# Substitutions in a nanobody designed against a Camelina DUF724 protein

The target was DUF724 domain-containing protein 4-like from Camelina sativa, possibly just one domain of it.

Target sequence: MTLILYTIKAILIVDVPPPGSGEDIVLPFTKTLDYWKEYELSEFYNRIPQRPHFRPLFYSLGIFREWVALSLTMTFIELTKIVDDIGEDTPRSKLDGYKEASEMLEEHGFDVKAPLSRIKELLSVVKNGLKNIIEEQKGVEKDV

Starting nanobody (numbered sequentially, like the target): EVQLVESGGGLVQAGGSLRLSCVASGILIEFSLIAWYRQPPGNERDWVATINIRMTMYADSVKGRFTVSRDNAKNTLYLQMNSLEPEDTATYYCWDFIRQIWGQGTLVTVSS

Predicted starting complex, target first:
Amino acid sequence: MTLILYTIKAILIVDVPPPGSGEDIVLPFTKTLDYWKEYELSEFYNRIPQRPHFRPLFYSLGIFREWVALSLTMTFIELTKIVDDIGEDTPRSKLDGYKEASEMLEEHGFDVKAPLSRIKELLSVVKNGLKNIIEEQKGVEKDV
Amino acid sequence: EVQLVESGGGLVQAGGSLRLSCVASGILIEFSLIAWYRQPPGNERDWVATINIRMTMYADSVKGRFTVSRDNAKNTLYLQMNSLEPEDTATYYCWDFIRQIWGQGTLVTVSS
Repeated sequence: MTLILYTIKAILIVDVPPPGSGEDIVLPFTKTLDYWKEYELSEFYNRIPQRPHFRPLFYSLGIFREWVALSLTMTFIELTKIVDDIGEDTPRSKLDGYKEASEMLEEHGFDVKAPLSRIKELLSVVKNGLKNIIEEQKGVEKDV
Repeated sequence: EVQLVESGGGLVQAGGSLRLSCVASGILIEFSLIAWYRQPPGNERDWVATINIRMTMYADSVKGRFTVSRDNAKNTLYLQMNSLEPEDTATYYCWDFIRQIWGQGTLVTVSS
């Protein structure tokens, strides 16, 4: 087990083509945990139909694959809830973290277009707000 | 870049307690799947506990004695270790399952 964990860090998820449809998805694990029903019935999970492939997990420890996949599913649900409620006052460090988490989920086949679009919109407002403050400071200093 | 840094290890008497910290950077701890592992002297790394956004799991050898928690504002994970036994002597590591990153480790020595 420990040897596999060290080796997996060196193996990148790579060359398997994406499946063509939901019927074609081959998961790297079998769903055996009762928690799947709870999470897959969540309102936030079903807002847009989700068909994650979890393809990066083919190169991870086999006995932990289902647990990691379930954890990613829970993360998707929680990220979606949080991003629904954030606004322009959200710190940039949080927005960067939400973006990183969304991109990680996207690598596993979650549809994160909506939360990513919202996060990017907010990052643009923060950046433009700083630009406007800088331009206003320059204007005040020079108008006399 | 993602980094995990453990601290809080030290020498403690059997029956005593310690709290370990794992400070993350480059990720949000609240969206991470973090495990605590330990490596007893001369042995392999063994799984101790796992935390994700909502759930914790523990190895049977530590259930009821160890508790994971987190402080999202400090981006920090904690391992509260109570009722320590000499068999708990090890270097304790944080591991991120998804990003496959180890921390540097922190040494815990439990004397009899």

Nothing was measured at the bench, and every structure and outcome here is a computed prediction.

## Arg54 to Lys

The first mutant changed the nanobody's Arg54, a CDR2 residue that lay against the target's Met74. The substitution was predicted to be neutral for binding and was not kept. Lysine preserved the positive charge but sat near the target's like-charged Lys81, and both it and the nanobody's Asn52 lost touch with Met74, apparently at little cost.

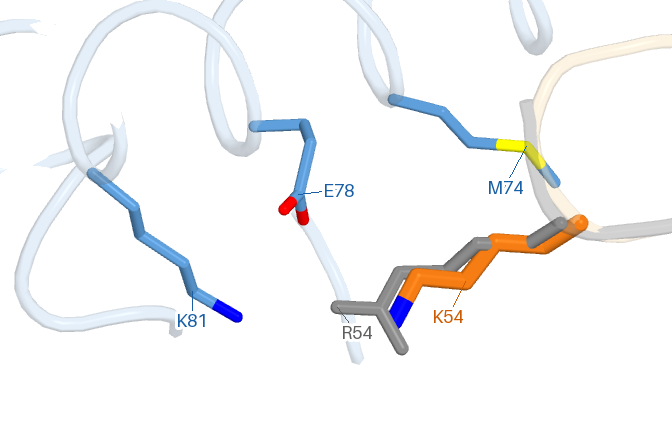
Arg54 to Lys is shown near the target's Met74, Glu78 and Lys81, with the old side chain gray, the new one orange and target residues blue. Throughout, dashed lines are the polar contacts of just the one model drawn; the text follows the consensus of the predictions, so the two can differ.

## Phe31 to Leu

In CDR1, Phe31 rested on a largely hydrophobic helical patch formed by the target's Thr75, Leu79, Ile82, Tyr98 and Ala101. Next to the baseline, the leucine mutant was predicted to bind better, and it became the new baseline. Leucine kept Thr75, Tyr98 and Ala101 and reached Glu78, though it missed Leu79 and Ile82 in this model. A smaller, more flexible hydrophobe may have fitted the patch more comfortably than a rigid ring.

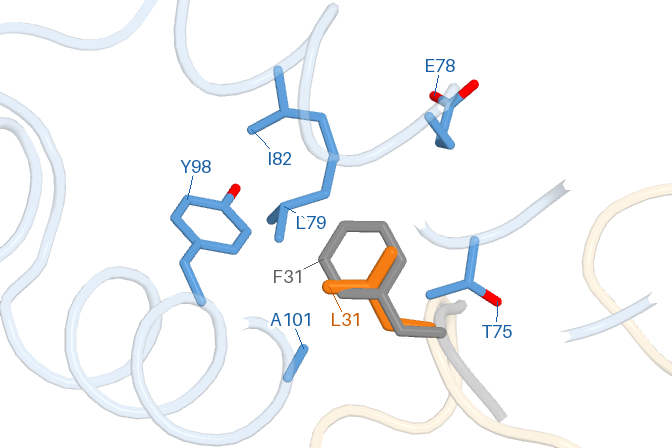
Phe31 to Leu is drawn with the target's Thr75, Glu78, Leu79, Ile82, Tyr98 and Ala101.

## Leu28 to Asn

Leu28, also in CDR1, covered the target's Lys94, Gly97 and Tyr98. The computed effect of asparagine was unfavorable, so leucine stayed. Asn28 touched only Gly97, and the salt bridge from the nanobody's Glu30 to the target's Lys94 disappeared, along with some more distant contacts. Glycine leaves an open spot on a helix, which a short polar side chain probably covered poorly.

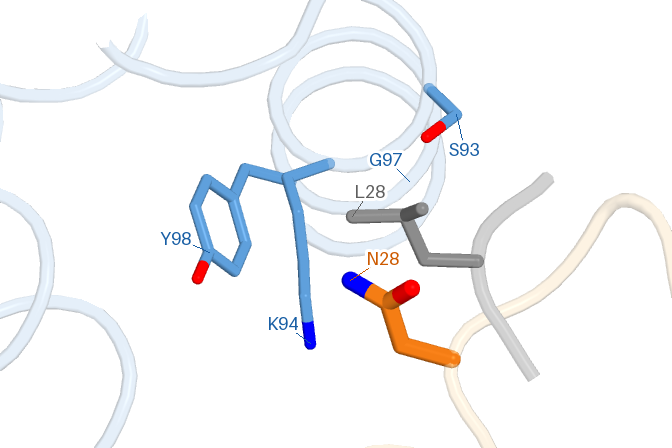
Leu28 to Asn appears beside the target's Lys94, Gly97 and Tyr98.

## Arg54 to Lys, revisited

In the current baseline, the nanobody's Arg54 formed a salt bridge with the target's Glu38, hydrogen-bonded to Tyr39 and leaned on Tyr39 and Met74. Lysine was again neutral for predicted binding and was set aside. It retained only the packing on Tyr39, which suggested that arginine's polar contacts contributed little.

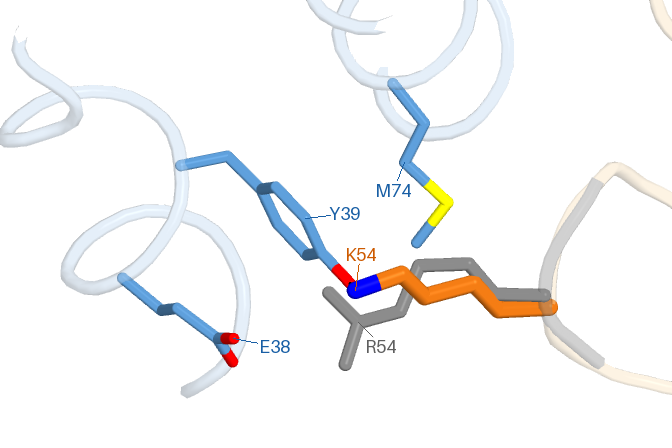
Arg54 to Lys is shown with the target's Glu38, Tyr39 and Met74.

## Ile53 to Pro

Ile53 in CDR2 sat against the target's Thr75 and Glu78. The proline mutant was predicted to bind better than the baseline and replaced it. Proline touched the same residues, while the nanobody's Leu31 now reached the target's Leu79 and Ile82, and its Arg54 switched salt-bridge partners from Glu38 to Glu78. Because proline restricts the backbone, it may have held the loop in a shape that seated its neighbors better.

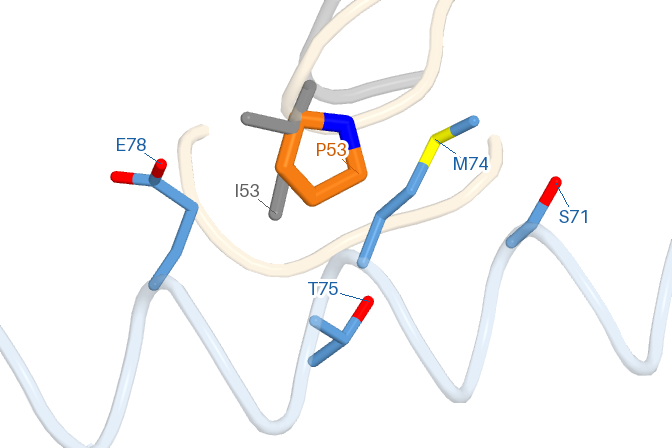
Ile53 to Pro is pictured against the target's Met74, Thr75 and Glu78.

## Arg54 to Lys and Met55 to Ile

This mutant changed adjacent CDR2 residues. Arg54 paired with the target's Glu78 and lay by Tyr39, Met74 and Lys81, while Met55 nestled against Tyr35, Trp67 and Met74. The pair had essentially no computed effect and was not adopted. Lysine kept the salt bridge and isoleucine kept methionine's partners, so these conservative replacements seemed to do the same jobs.

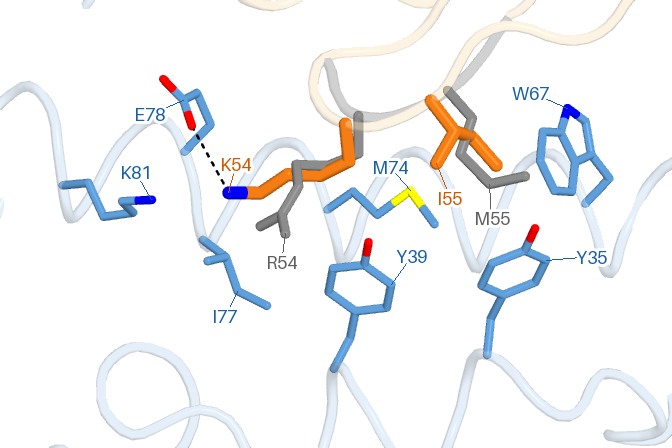
Arg54 to Lys and Met55 to Ile are drawn among the target's Tyr35, Tyr39, Trp67, Met74, Glu78 and Lys81.

## Glu30 to Asp and Pro53 to Leu

The nanobody's Glu30 made the salt bridge to the target's Lys94, and its Pro53 rested on Thr75 and Glu78. Together, the substitutions were predicted to be detrimental, and the baseline stood. Asp30 found no stable partner, and Leu53 lay on Met74 and Glu78. Despite new contacts elsewhere, the nanobody's Leu31 pulled away from the target's Glu78, Leu79 and Ile82. The shorter acid, the looser loop or both could have been responsible.

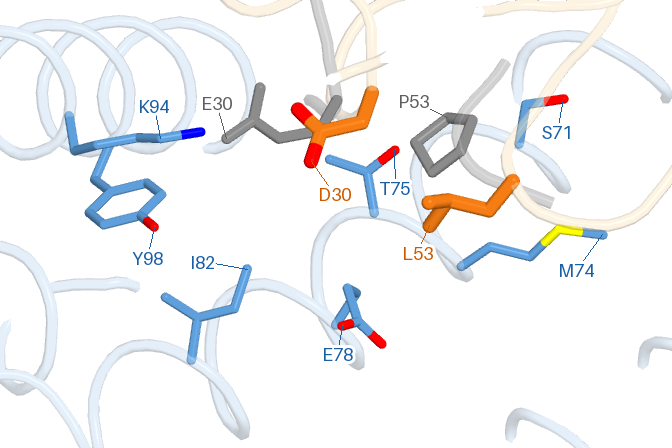
Glu30 to Asp and Pro53 to Leu are shown with the target's Met74, Thr75, Glu78 and Lys94.

## Thr50 to Val

Thr50 in CDR2 only grazed the target's Trp67. Compared with the baseline, the valine mutant was predicted to bind worse and was dropped. Valine, similar in shape but without the hydroxyl, actually made firmer contact with Trp67, so the contacts did not explain the loss.

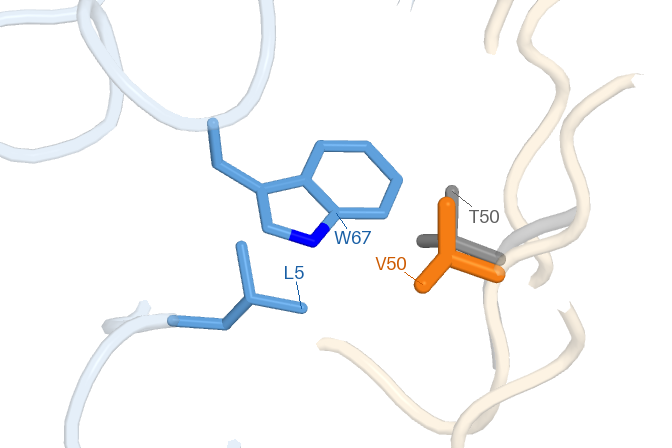
Thr50 to Val appears next to the target's Leu5 and Trp67.

## Leu33 to Ala and Ile98 to Thr

Leu33 in CDR1 touched the target's Val68 and Ser71, and Ile98 in CDR3 lay on Leu72 and Met104. Shrinking both made little difference to modelled binding, and the baseline was unchanged. Ala33 just brushed Ser71, but Thr98 kept both partners, and the nanobody's Arg99 also settled on Met104. Threonine branches like isoleucine, which may have preserved the fit.

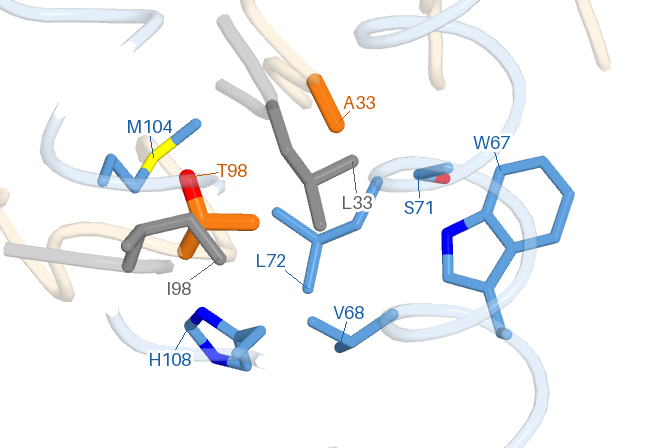
Leu33 to Ala and Ile98 to Thr are drawn with the target's Val68, Ser71, Leu72 and Met104.

## Met55 to Ile

Here the nanobody's Met55, set against the target's Tyr35, Trp67 and Met74, was changed alone. The substitution was neutral in the prediction and was not retained. Isoleucine met the same residues, suggesting that this nonpolar site accepted either shape.

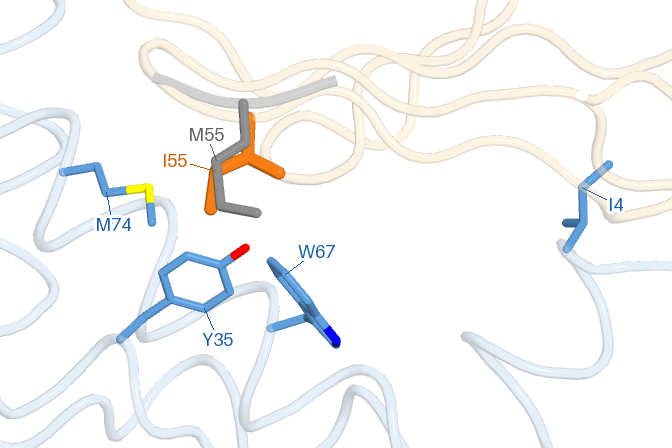
Met55 to Ile is pictured with the target's Tyr35, Trp67 and Met74.

## Ile98 to Gln

The nanobody's Ile98 lay on the target's hydrophobic Leu72 and Met104. With glutamine there, the mutant was expected to bind worse than the baseline, so isoleucine remained. Gln98 kept those partners and added hydrogen bonds to the target's Ser71 and Thr75, while the nanobody's Leu31 lost Ile82. Threonine had been tolerated alongside Ala33, so polarity alone was an unlikely cause. The longer amide may have cost more to bury than its hydrogen bonds repaid.

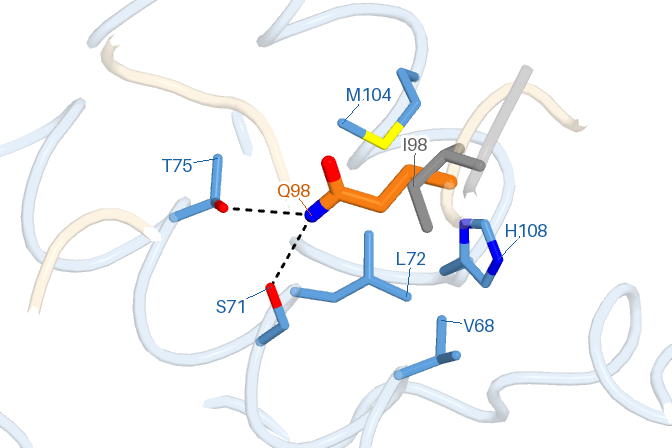
Ile98 to Gln is shown among the target's Ser71, Leu72, Thr75 and Met104.

## Leu33 to Ala and Phe97 to Glu

The nanobody's Leu33 contacted the target's Val68 and Ser71, whereas Phe97 in CDR3 scarcely reached Val68. The computed effect of this pair was favorable, and it became the baseline. The nanobody shifted on the target, Glu97 hydrogen-bonded to the target's Trp67, and Ala33 only skimmed Ser71. Trading an underused ring for a partner to the tryptophan's NH plausibly helped, but the smaller residue at 33 may have allowed the shift. Neither substitution was tested alone.

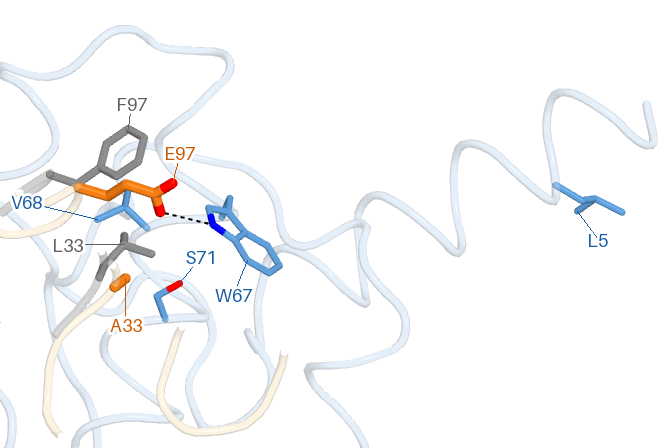
Leu33 to Ala and Phe97 to Glu are drawn beside the target's Trp67, Val68 and Ser71.

## Gln100 to Tyr

Gln100 in CDR3 hydrogen-bonded to Ser60, in a loop of the target. Tyrosine was predicted to be neutral for binding and was not carried forward. It rested against Ser60 instead, apparently an even exchange of a hydrogen bond for packing.

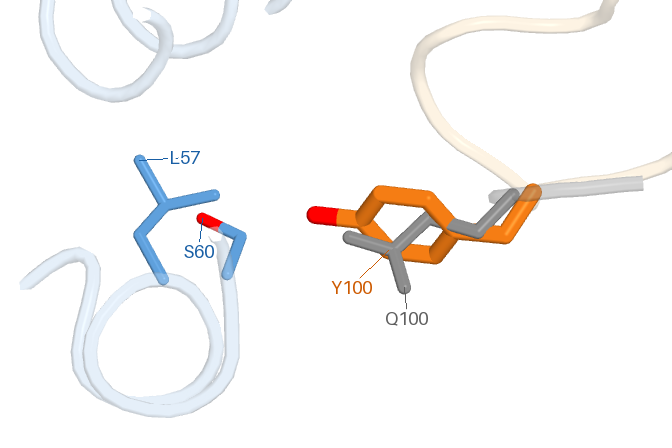
Gln100 to Tyr appears near the target's Leu57 and Ser60.

## Glu30 to Asp and Leu31 to Tyr

In CDR1, Glu30 paired with the target's Lys94, and Leu31 fitted among Thr75, Glu78, Leu79, Ile82, Tyr98 and Ala101. This mutant was predicted to bind far worse than the baseline and was discarded. Asp30 again had no lasting contact, and Tyr31 lost Glu78 and Leu79. The nanobody moved, taking its Pro53 off the target's Thr75 and Glu78 and its Met55 off Met74. A bulky ring may have crowded the patch, consistent with leucine's advantage over phenylalanine, although the lost salt bridge could also have contributed.

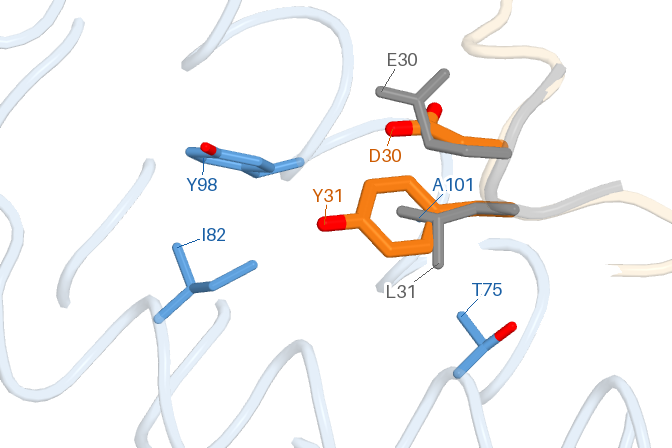
Glu30 to Asp and Leu31 to Tyr are shown with the target's Thr75, Ile82, Tyr98 and Ala101, with the old binder overlaid on the new pose.

## Leu28 to Pro

The nanobody's Leu28 still spanned the target's Lys94, Gly97 and Tyr98. Proline was unfavorable for modelled binding, and leucine was kept. Pro28 held Gly97 and Tyr98 but not Lys94, and new contacts between the nanobody's Glu30 and Tyr98 did not compensate. Like asparagine, proline probably lacked the nonpolar reach to cover this stretch of helix.

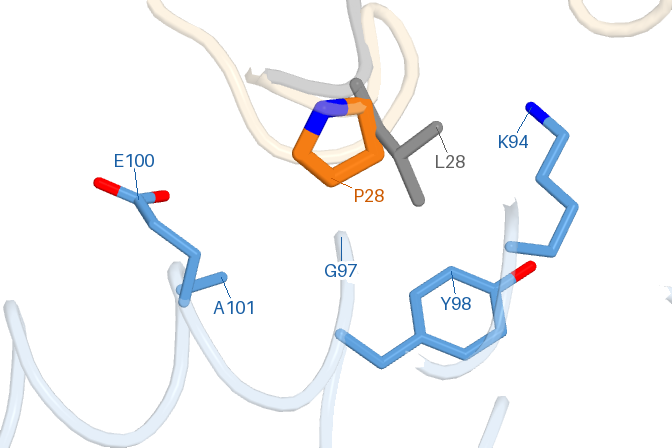
Leu28 to Pro is pictured against the target's Lys94, Gly97 and Tyr98.

## The final design

The best design carried Phe31 to Leu, Leu33 to Ala, Ile53 to Pro and Phe97 to Glu. It was predicted to bind far better than the starting nanobody, with a confidently modelled interface.

Final sequence: EVQLVESGGGLVQAGGSLRLSCVASGILIELSAIAWYRQPPGNERDWVATINPRMTMYADSVKGRFTVSRDNAKNTLYLQMNSLEPEDTATYYCWDEIRQIWGQGTLVTVSS

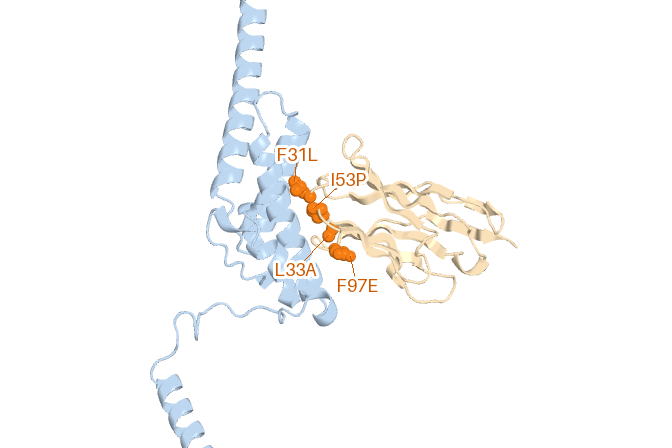
The final complex is shown with the target pale blue, the nanobody pale orange and the side chains that differ from the start as orange spheres.

## What this target wants from a binder

The predictions favored compact hydrophobic side chains on the target's helices. In CDR1, that meant leucine at 28 over the target's Lys94, Gly97 and Tyr98, and leucine at 31 in the patch around Leu79 and Ile82. In CDR2, they favored proline at 53 against the target's Thr75 and Glu78, with methionine or isoleucine at 55 beside Tyr35, Trp67 and Met74. In CDR3, isoleucine at 98 suited the target's Leu72 and Met104.

Among polar contacts, the preferred designs kept the nanobody's Glu30 paired with the target's Lys94, though its contribution was never isolated. Glu97, bonded to the target's Trp67, was favored in combination with Ala33. The nanobody's Asn52 to the target's Ser71 and its Arg99 to the target's Glu100 were present throughout the comparison of first and final designs but were never varied. Binder position 54 accepted arginine or lysine, and position 100 glutamine or tyrosine.

The predictions disfavored asparagine or proline at binder position 28, aromatic rings at 31, valine at 50 and glutamine at 98, as well as both mutants containing Asp30. Added contacts alone did not ensure better predicted binding, and several weaker mutants loosened CDR1's hold on the target.